# Reshaping an antibody against a translation elongation factor-like protein

The target is a translation elongation factor-like protein from Chloroflexota, or possibly one domain of it: MSEVEIGKVTDFFAKPVVAGIQLSSALRIGDKIHVKGNSTDMELTVKSMQIERVSVTEGKPGDIVGVEVPDRVRRGDKVYRITEGP

The starting binder is an antibody Fv: VH: EVQLVESGGGLVQPGGSLRLSCAASGFTVGDYGMNWVRQAPGKGLEWVSYIRYGSDIAYYADSVKGRFTISRDNAKNSLYLQMNSLRAEDTAVYYCARLTNRFSSDFPGGLLEYWGQGTLVTVSS VL: DIVMTQSPLSLPVTPGEPASISCRSSQSLLSPNGYTDLDWYLQKPGQSPQLLIYLMSIRASGVPDRFSGSGSGTDFTLKISRVEAEDVGVYYCMQVGPKRTFGQGTRLEIK

Predicted structure:
């Protein structure tokens, strides 16, 4: 298992529970991610992604994507893509 | 301060073409999703087209698909709507509208928050 | 194709009284992320449209708290608890997606 940083949390909304993530690397539906910060440590699979309230299957570097998260995250939390080793 | 100013409207015959412009100030047009929305005289609002920030990915209403093309020129900080094969039912005031959010506190974004004053297109023989 | 149907289309109101506008969608507006993708706009006479409510129930900046939105996945209501003269105009609901669709509009007028 390895982790590569692919973005950071820029916003969080409690209704619904969604993180805004600014991407530094590509992200796709089905990717496993780890959100880490001082008070945050969670893993999830990306089940849906939205840009400007339009559903997309991929986000590219520089995009801000909305991703449903299981609990609160905080601005500045780092986002890593989890990959299984070779 | 965000401002949007539409221009290029006028009288045109059916089958003709027009290019509408929307001059943007207070933000970089390439950084935000941009829309055209129209309103026929005495009628309701009809969304026409949307172009995503940072790309050429665009969406169109079925009524204009194949005839209209949305585009932008970041050097001129302007949005365009090329309208071809115009019909009488395209007669309307055309609004340029900016979506919220590239890094807005209004996440999740996608709100038609800023609108221009509109430009009138009349398609008549 | 999502059809947005508003009622009533014309709403005369006495100042100080409440007003209620209904909007119905032909399909659920609940997005995969759990948002309800339903926004409300007001077009005052002679003006460009302005955003009032987004995500069904959240007021846009500067919108008075006498405006509120509620609903389910297909049935939505905009309420004005006490109509003022400045509230005159046409109210539109709009579904949000890659293609946006407005309702027909509800004209609110002072009796």
């Amino acid at each position: 298992m390895s982790e590569v940083e692919i973005g950071k949390v820029t916003d969080f909304f409690a209704k619904p529970v969604v993180a805004g993530i600014q991407l530094s690397s590509a992200l796709r539906i089905g990717d496993k991610i780890h959100v880490k910060g001082n008070s945050t440590d969670m893993e999830l699979t990306v089940k849906s992604m939205q840009i400007e309230r339009v559903s997309v299957t991929e986000g590219k570097p520089g995009d801000i994507v909305g991703v449903e998260v299981p609990d609160r995250v905080r601005r500045g939390d780092k986002v890593y893509r989890i990959t299984e080793g070779p | 301060e965000v401002q949007l100013v539409e221009s290029g409207g006028g009288l045109v015959q059916p089958g003709g073409s027009l290019r509408l412009s929307c001059a943007a100030s207070g933000f970089t047009v390439g950084d935000y999703g941009m829309n055209w929305v129209r309103q026929a005289p005495g009628k309701g609002l009809e969304w026409v087209s949307y172009i995503r920030y940072g790309s050429d990915i665009a969406y169109y209403a079925d009524s204009v698909k194949g005839r209209f093309t949305i585009s932008r020129d970041n050097a001129k900080n302007s949005l365009y709507l090329q309208m071809n094969s115009l019909r009488a039912e395209d007669t309307a005031v055309y609004y340029c509208a900016r979506l919220t959010n590239r890094f807005s506190s209004d996440f999740p974004g996608g709100l038609l928050e800023y609108w221009g004053q509109g430009t009138l297109v009349t398609v008549s023989s | 194709d999502i059809v947005m149907t508003q009622s009533p289309l014309s709403l005369p109101v006495t100042p100080g009284e409440p007003a209620s506008i209904s909007c119905r969608s032909s399909q659920s507006l609940l997005s995969p992320n759990g948002y309800t993708d339903l926004d409300w706009y007001l077009q005052k006479p002679g003006q460009s449209p302005q955003l009032l409510i987004y995500l069904m129930s959240i007021r846009a900046s500067g919108v008075p708290d006498r405006f509120s939105g509620s609903g389910s996945g297909t049935d939505f209501t905009l309420k004005i608890s006490r109509v003022e003269a400045e509230d005159v105009g046409v109210y539109y609901c709009m579904q949000v997606g890659p293609k946006r669709t407005f309702g027909q509009g509800t004209r609110l007028e002072i009796k």

The site spans several strands and their adjoining loops. It includes the target's nonpolar F13, P16, V18 and I64, and a loop carrying Q50, I51, E52, R53 and V54.

Binder residues are marked VH or VL, and unmarked residues belong to the target. Numbering is sequential along each chain. Each candidate is compared with the incumbent, the best design so far. All structures and changes in binding are computed, not measured.

## 1. VH F107I

Engineered into the starting design, VH F107I loosens predicted binding. The phenylalanine, in CDR-H3, lies against D11, F13, V18 and G20. A flat ring may cover this strand surface better than branched isoleucine, though the candidate cannot be placed reliably enough to tell.

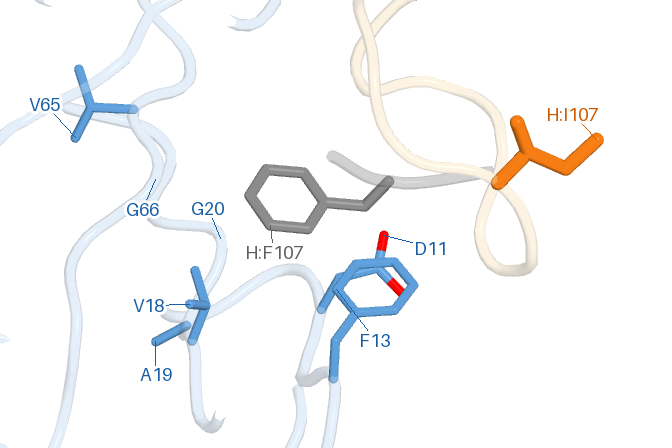
VH F107I overlaid on the earlier pose, with the old side chain gray, the new one orange, and target residues including D11, F13, V18 and G20 blue. Here and below, any dashes link polar atoms that lie close in one sampled model; only those that persist from model to model count as bonds in the text.

## 2. VH F107L

Grafting VH F107L onto the incumbent weakens its modelled grip. Leucine is also hydrophobic but branches farther from the backbone, and again the pose is uncertain. Two aliphatic replacements falling short suggest that the patch around F13 and V18 favors the ring's size or flatness.

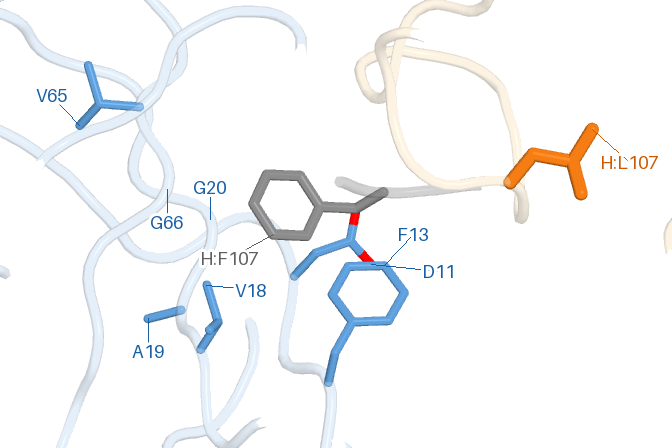
VH F107L overlaid on the earlier pose, near D11, F13, V18 and G20.

## 3. VH R52H + VH G110S

This candidate's predicted binding is far weaker than the incumbent's. VH R52, in CDR-H2, rests against I51, while VH G110, in CDR-H3, only grazes E52 and R53. Histidine shortens the first side chain and serine adds one where there was none. No dependable structure emerges, and the two effects cannot be separated.

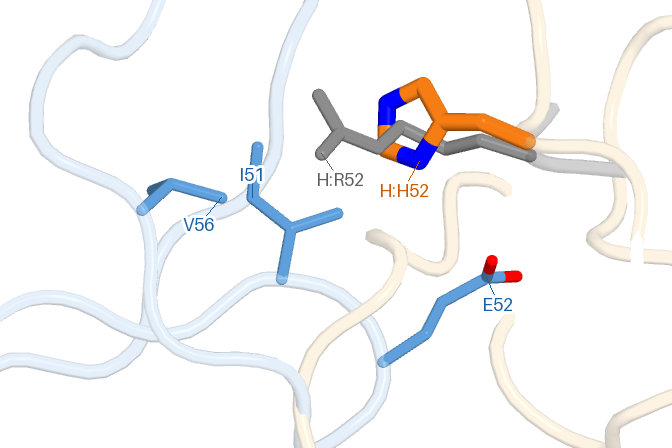
VH R52H overlaid on the earlier pose, near I51, E52 and V56.

## 4. VL D39Y

For VL D39Y, the prediction is strongly unfavorable. The aspartate, in CDR-L1, forms a salt bridge with R53. Tyrosine removes the negative charge and adds a bulky ring. Either could be costly, but the new contacts cannot be established.

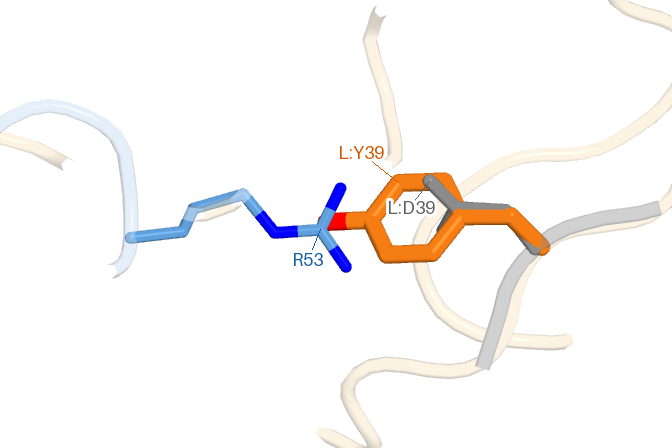
VL D39Y overlaid on the earlier pose, beside R53.

## 5. VL D37Q

In the calculations, VL D37Q appears neutral. This second CDR-L1 aspartate also makes a salt bridge with R53. Glutamine instead lies along the arginine and hydrogen-bonds to its side chain and backbone, while VH L111 gains contact with it too. These interactions plausibly offset the lost charge. The incumbent keeps its aspartate.

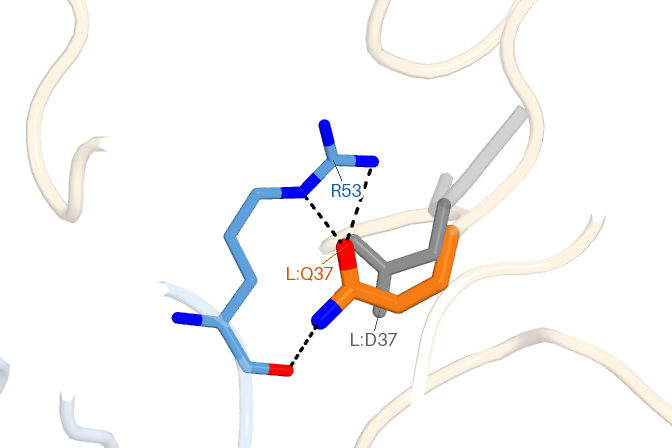
VL D37Q beside R53.

## 6. VH G110F

With VH G110F, predicted affinity is far lower. The glycine sits at the fringe of E52 and R53, and the candidate has no trustworthy pose. Sparse contact need not mean spare room: a ring may crowd the interface or disturb a loop shape that glycine allows.

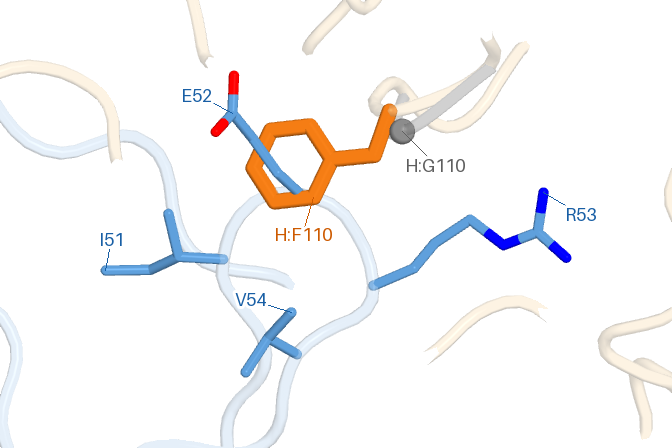
VH G110F overlaid on the earlier pose, near I51, E52, R53 and V54.

## 7. VH R52G + VH L111F

Built into the incumbent, this pair greatly loosens predicted binding. Glycine removes the side chain that meets I51, and phenylalanine enlarges a CDR-H3 residue that only brushes R53. The resulting complex is too uncertain to interpret, and either substitution could be responsible.

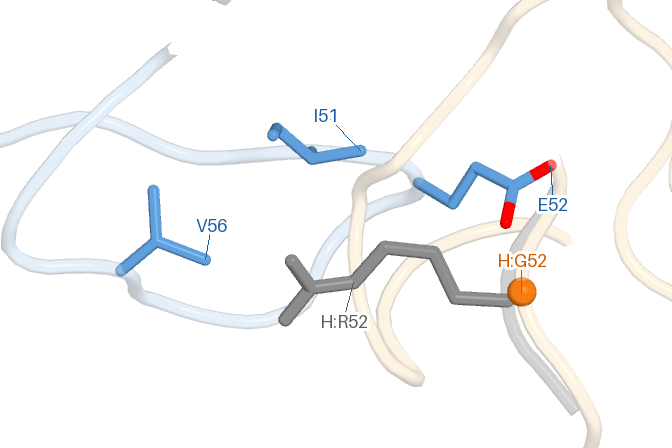
VH R52G overlaid on the earlier pose, near I51, E52 and V56.

## 8. VH G33Y + VL R100G

Adding these two substitutions sharply weakens the modelled grip. VH G33, in CDR-H1, hydrogen-bonds to E52 through its backbone, while VL R100, in CDR-L3, hardly reaches that glutamate. Added bulk or lost positive charge near E52 might explain the drop, but there is no reliable pose to consult.

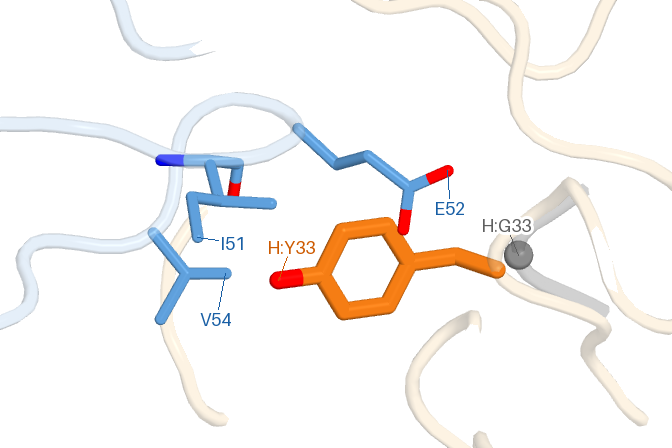
VH G33Y overlaid on the earlier pose, near I51, E52 and V54.

## 9. VL N33L

The VL N33L candidate is predicted to bind more strongly and becomes the incumbent. In CDR-L1, the asparagine hydrogen-bonds to S48, Q50 and the backbone of G66. Leucine gives up those bonds and nestles among V18, S48, Q50, G66, V67 and E68.

Hydrogen bonds at an interface largely replace bonds to water, so burying a well-fitting nonpolar side chain may be worth more here. Elsewhere, VH F103 gains contact with V18 and the VH S105 backbone bonds to D11, while VH F107 loses F13.

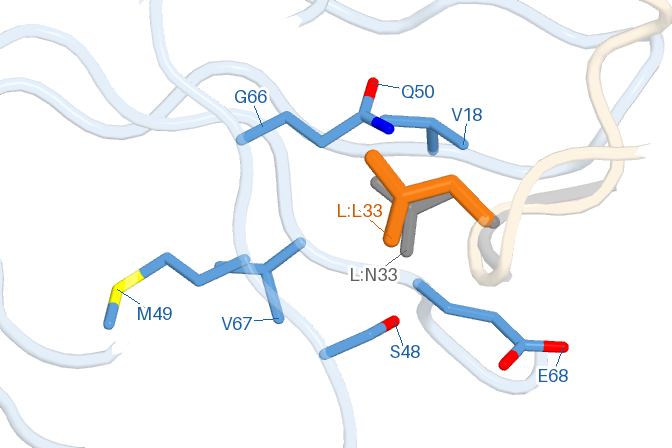
VL N33L among V18, S48, Q50, G66, V67 and E68.

## 10. VH R102H

VH R102H has no clear predicted effect and is not kept. Arginine and histidine both lean on I64 from CDR-H3, suggesting that this contact does not depend on arginine's full length or charge.

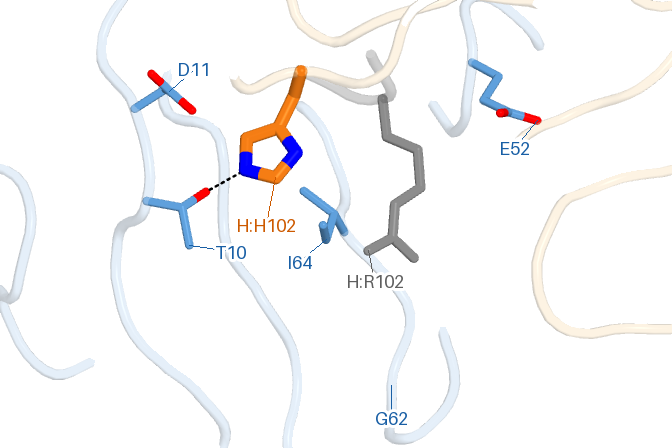
VH R102H near D11, G62 and I64.

## 11. VH G33N

By the prediction, VH G33N appears to compromise binding severely. This time the glycine near E52 changes alone, and even a modest polar side chain is costly. The new pose is unreliable, but tight space or a backbone shape suited to glycine would fit both this result and the earlier tyrosine pair.

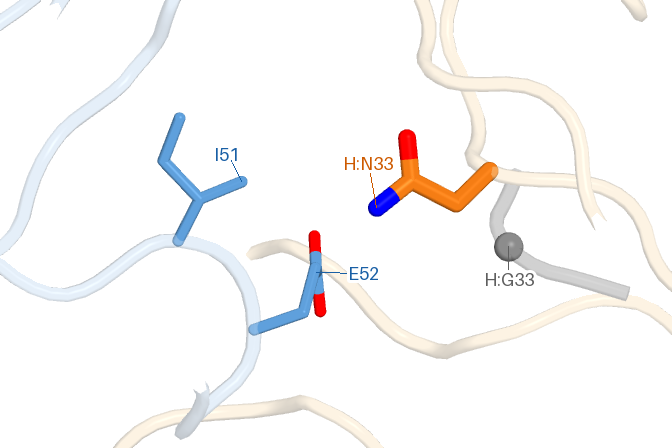
VH G33N beside I51 and E52.

## 12. VH R52Y

Computed affinity is far lower for VH R52Y. An aromatic ring might seem a natural partner for I51, yet the candidate finds no convincing placement. Arginine's flexible reach, or its charge near the acidic E52, may matter, which would also fit the pairs containing histidine and glycine here.

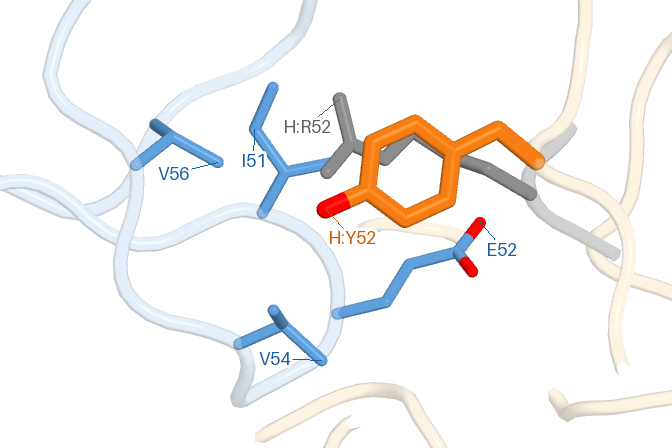
VH R52Y near I51, E52, V54 and V56.

## 13. VL D37G

Introduced into the incumbent, VL D37G loosens predicted binding. The salt bridge disappears, and glycine scarcely reaches R53. New contacts form elsewhere with Q50, R53 and V54, while others with D11, F13 and V18 are lost. Since glutamine was tolerated earlier, the position seems to need a side chain that engages R53, charged or not.

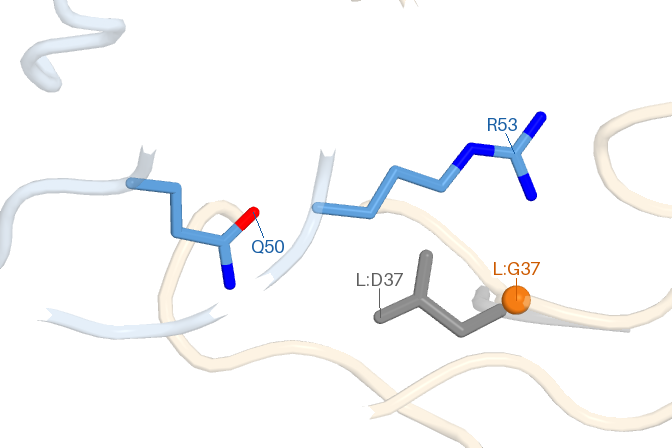
VL D37G near Q50 and R53.

## 14. VH F103L + VL Y35W

Grafting on this pair improves the modelled grip, and both substitutions carry forward. In CDR-H3, VH F103 covers D11, V18, A19, G20, I64 and G66, whereas leucine only skims Q22 and I64. In CDR-L1, tryptophan keeps the tyrosine's contacts with F13, P16 and V18 and adds packing and a hydrogen bond to Q50.

VH F107 now regains D11, F13 and V18, perhaps using space the other ring vacates, although VH R102 loses I64 and VH S105 its bond to D11. Neither substitution can be credited alone.

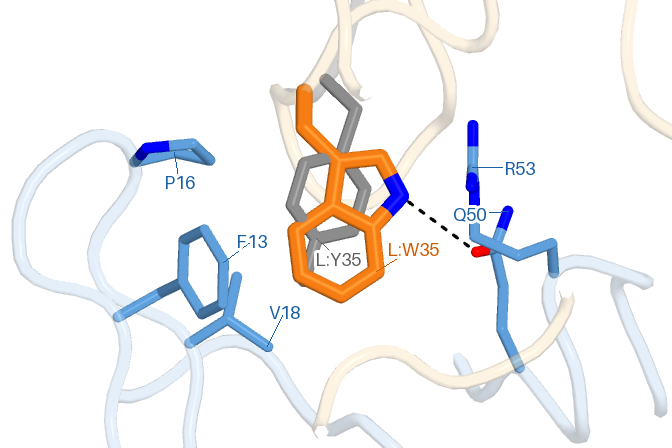
VL Y35W near F13, P16, V18 and Q50.

## 15. VH R52Y + VH L99R

Here, expected binding is far weaker than the new incumbent's. VH R52 touches I51, and VH L99, in CDR-H3, sits against E52. An arginine could in principle pair with that glutamate, but no credible pose shows it. VH R52Y is already very damaging alone, so the effect of VH L99R remains unknown.

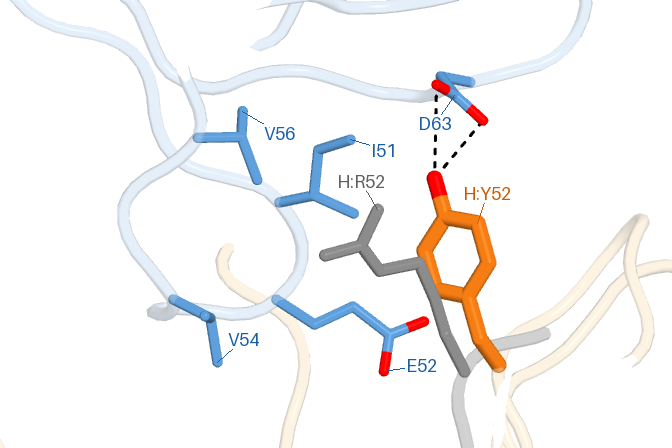
VH R52Y near I51, E52, V54, V56 and D63.

## 16. VL L33N

The reversal VL L33N is predicted to be strongly unfavorable. Asparagine recovers hydrogen bonds to S48 and Q50 but lacks leucine's contacts with G66, V67 and E68. VL W35 also loses its bond to Q50, and VH P108 its contact with R53. Leucine thus wins in two backgrounds, supporting the idea that this spot rewards nonpolar packing.

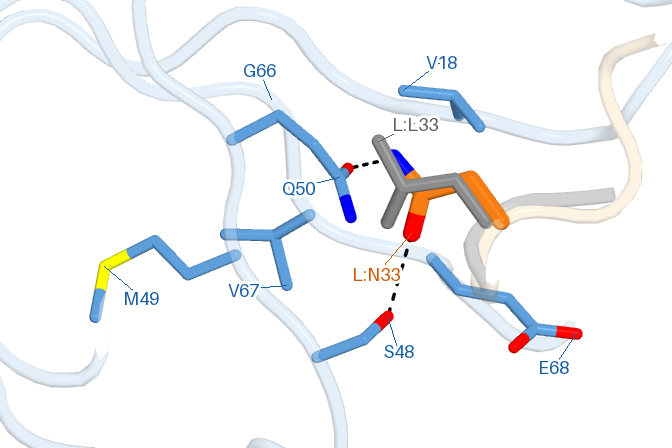
VL L33N among V18, S48, Q50, G66, V67 and E68.

## 17. VL G97T

In the model, VL G97T appears to weaken binding. This CDR-L3 glycine makes only glancing contact with R53 and V54, and threonine makes none that persists. VH R102 loses a hydrogen bond to the G62 backbone, and VL L55 loses touch with R53. The local contacts explain little, though altered loop shape is one possibility.

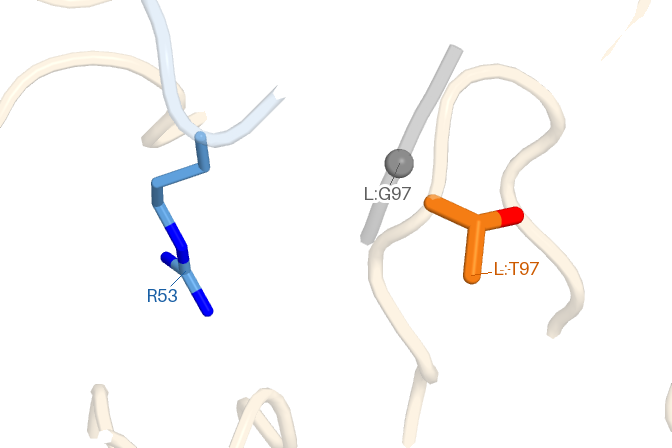
VL G97T beside R53.

## 18. VL W35F

Predicted affinity is higher with VL W35F, which is kept. Phenylalanine retains F13, P16 and V18 while giving up the packing and hydrogen bond with Q50. Elsewhere, VH Y59 gains contact with V54, and VH R102 with I64. A smaller, wholly nonpolar ring may suffice for this hydrophobic patch while letting the rest of the interface settle.

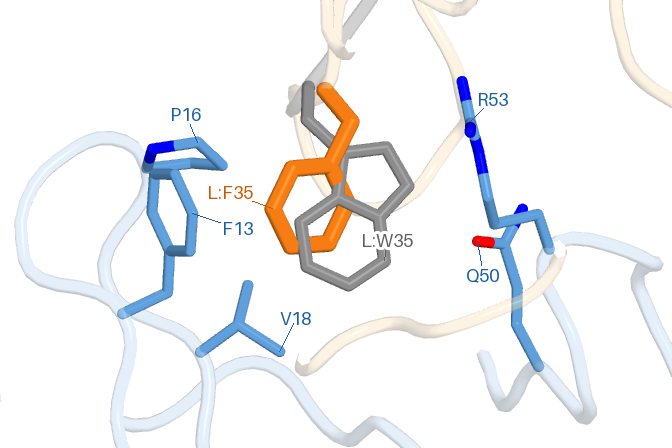
VL W35F near F13, P16, V18 and Q50.

## What this target wants from a binder

The best design carries VH F103L + VL N33L + VL Y35F and is predicted to bind far better than the start, with a confidently modelled interface.

Its sequence is: VH: EVQLVESGGGLVQPGGSLRLSCAASGFTVGDYGMNWVRQAPGKGLEWVSYIRYGSDIAYYADSVKGRFTISRDNAKNSLYLQMNSLRAEDTAVYYCARLTNRLSSDFPGGLLEYWGQGTLVTVSS VL: DIVMTQSPLSLPVTPGEPASISCRSSQSLLSPLGFTDLDWYLQKPGQSPQLLIYLMSIRASGVPDRFSGSGSGTDFTLKISRVEAEDVGVYYCMQVGPKRTFGQGTRLEIK

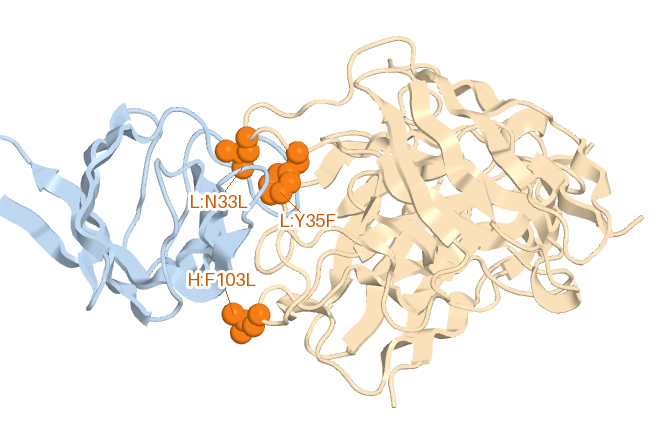
The final complex, with the target pale blue, the binder pale orange, and the changed side chains VH L103, VL L33 and VL F35 as orange spheres.

On the surface around F13 and V18, the predictions favor nonpolar side chains of a particular shape. VH 107 prefers phenylalanine to leucine or isoleucine, VL 33 prefers leucine to asparagine, and VL 35 prefers phenylalanine to tryptophan. The last two preferences hold despite the loss of hydrogen bonds. VH L103 arrives as part of a pair, so its own worth is unresolved.

At the loop from I51 to V54, the predictions favor polar partners for R53: aspartate at VL 39, and aspartate or glutamine at VL 37. They also favor keeping VH R52 against I51. By I64, VH 102 is more forgiving and accepts arginine or histidine.

The changes to avoid are stripping R53 of its partners, replacing VH R52, and adding bulk at VH G33, VH G110 or VL G97. At these three glycines, the modelled binder does best with no side chain at all.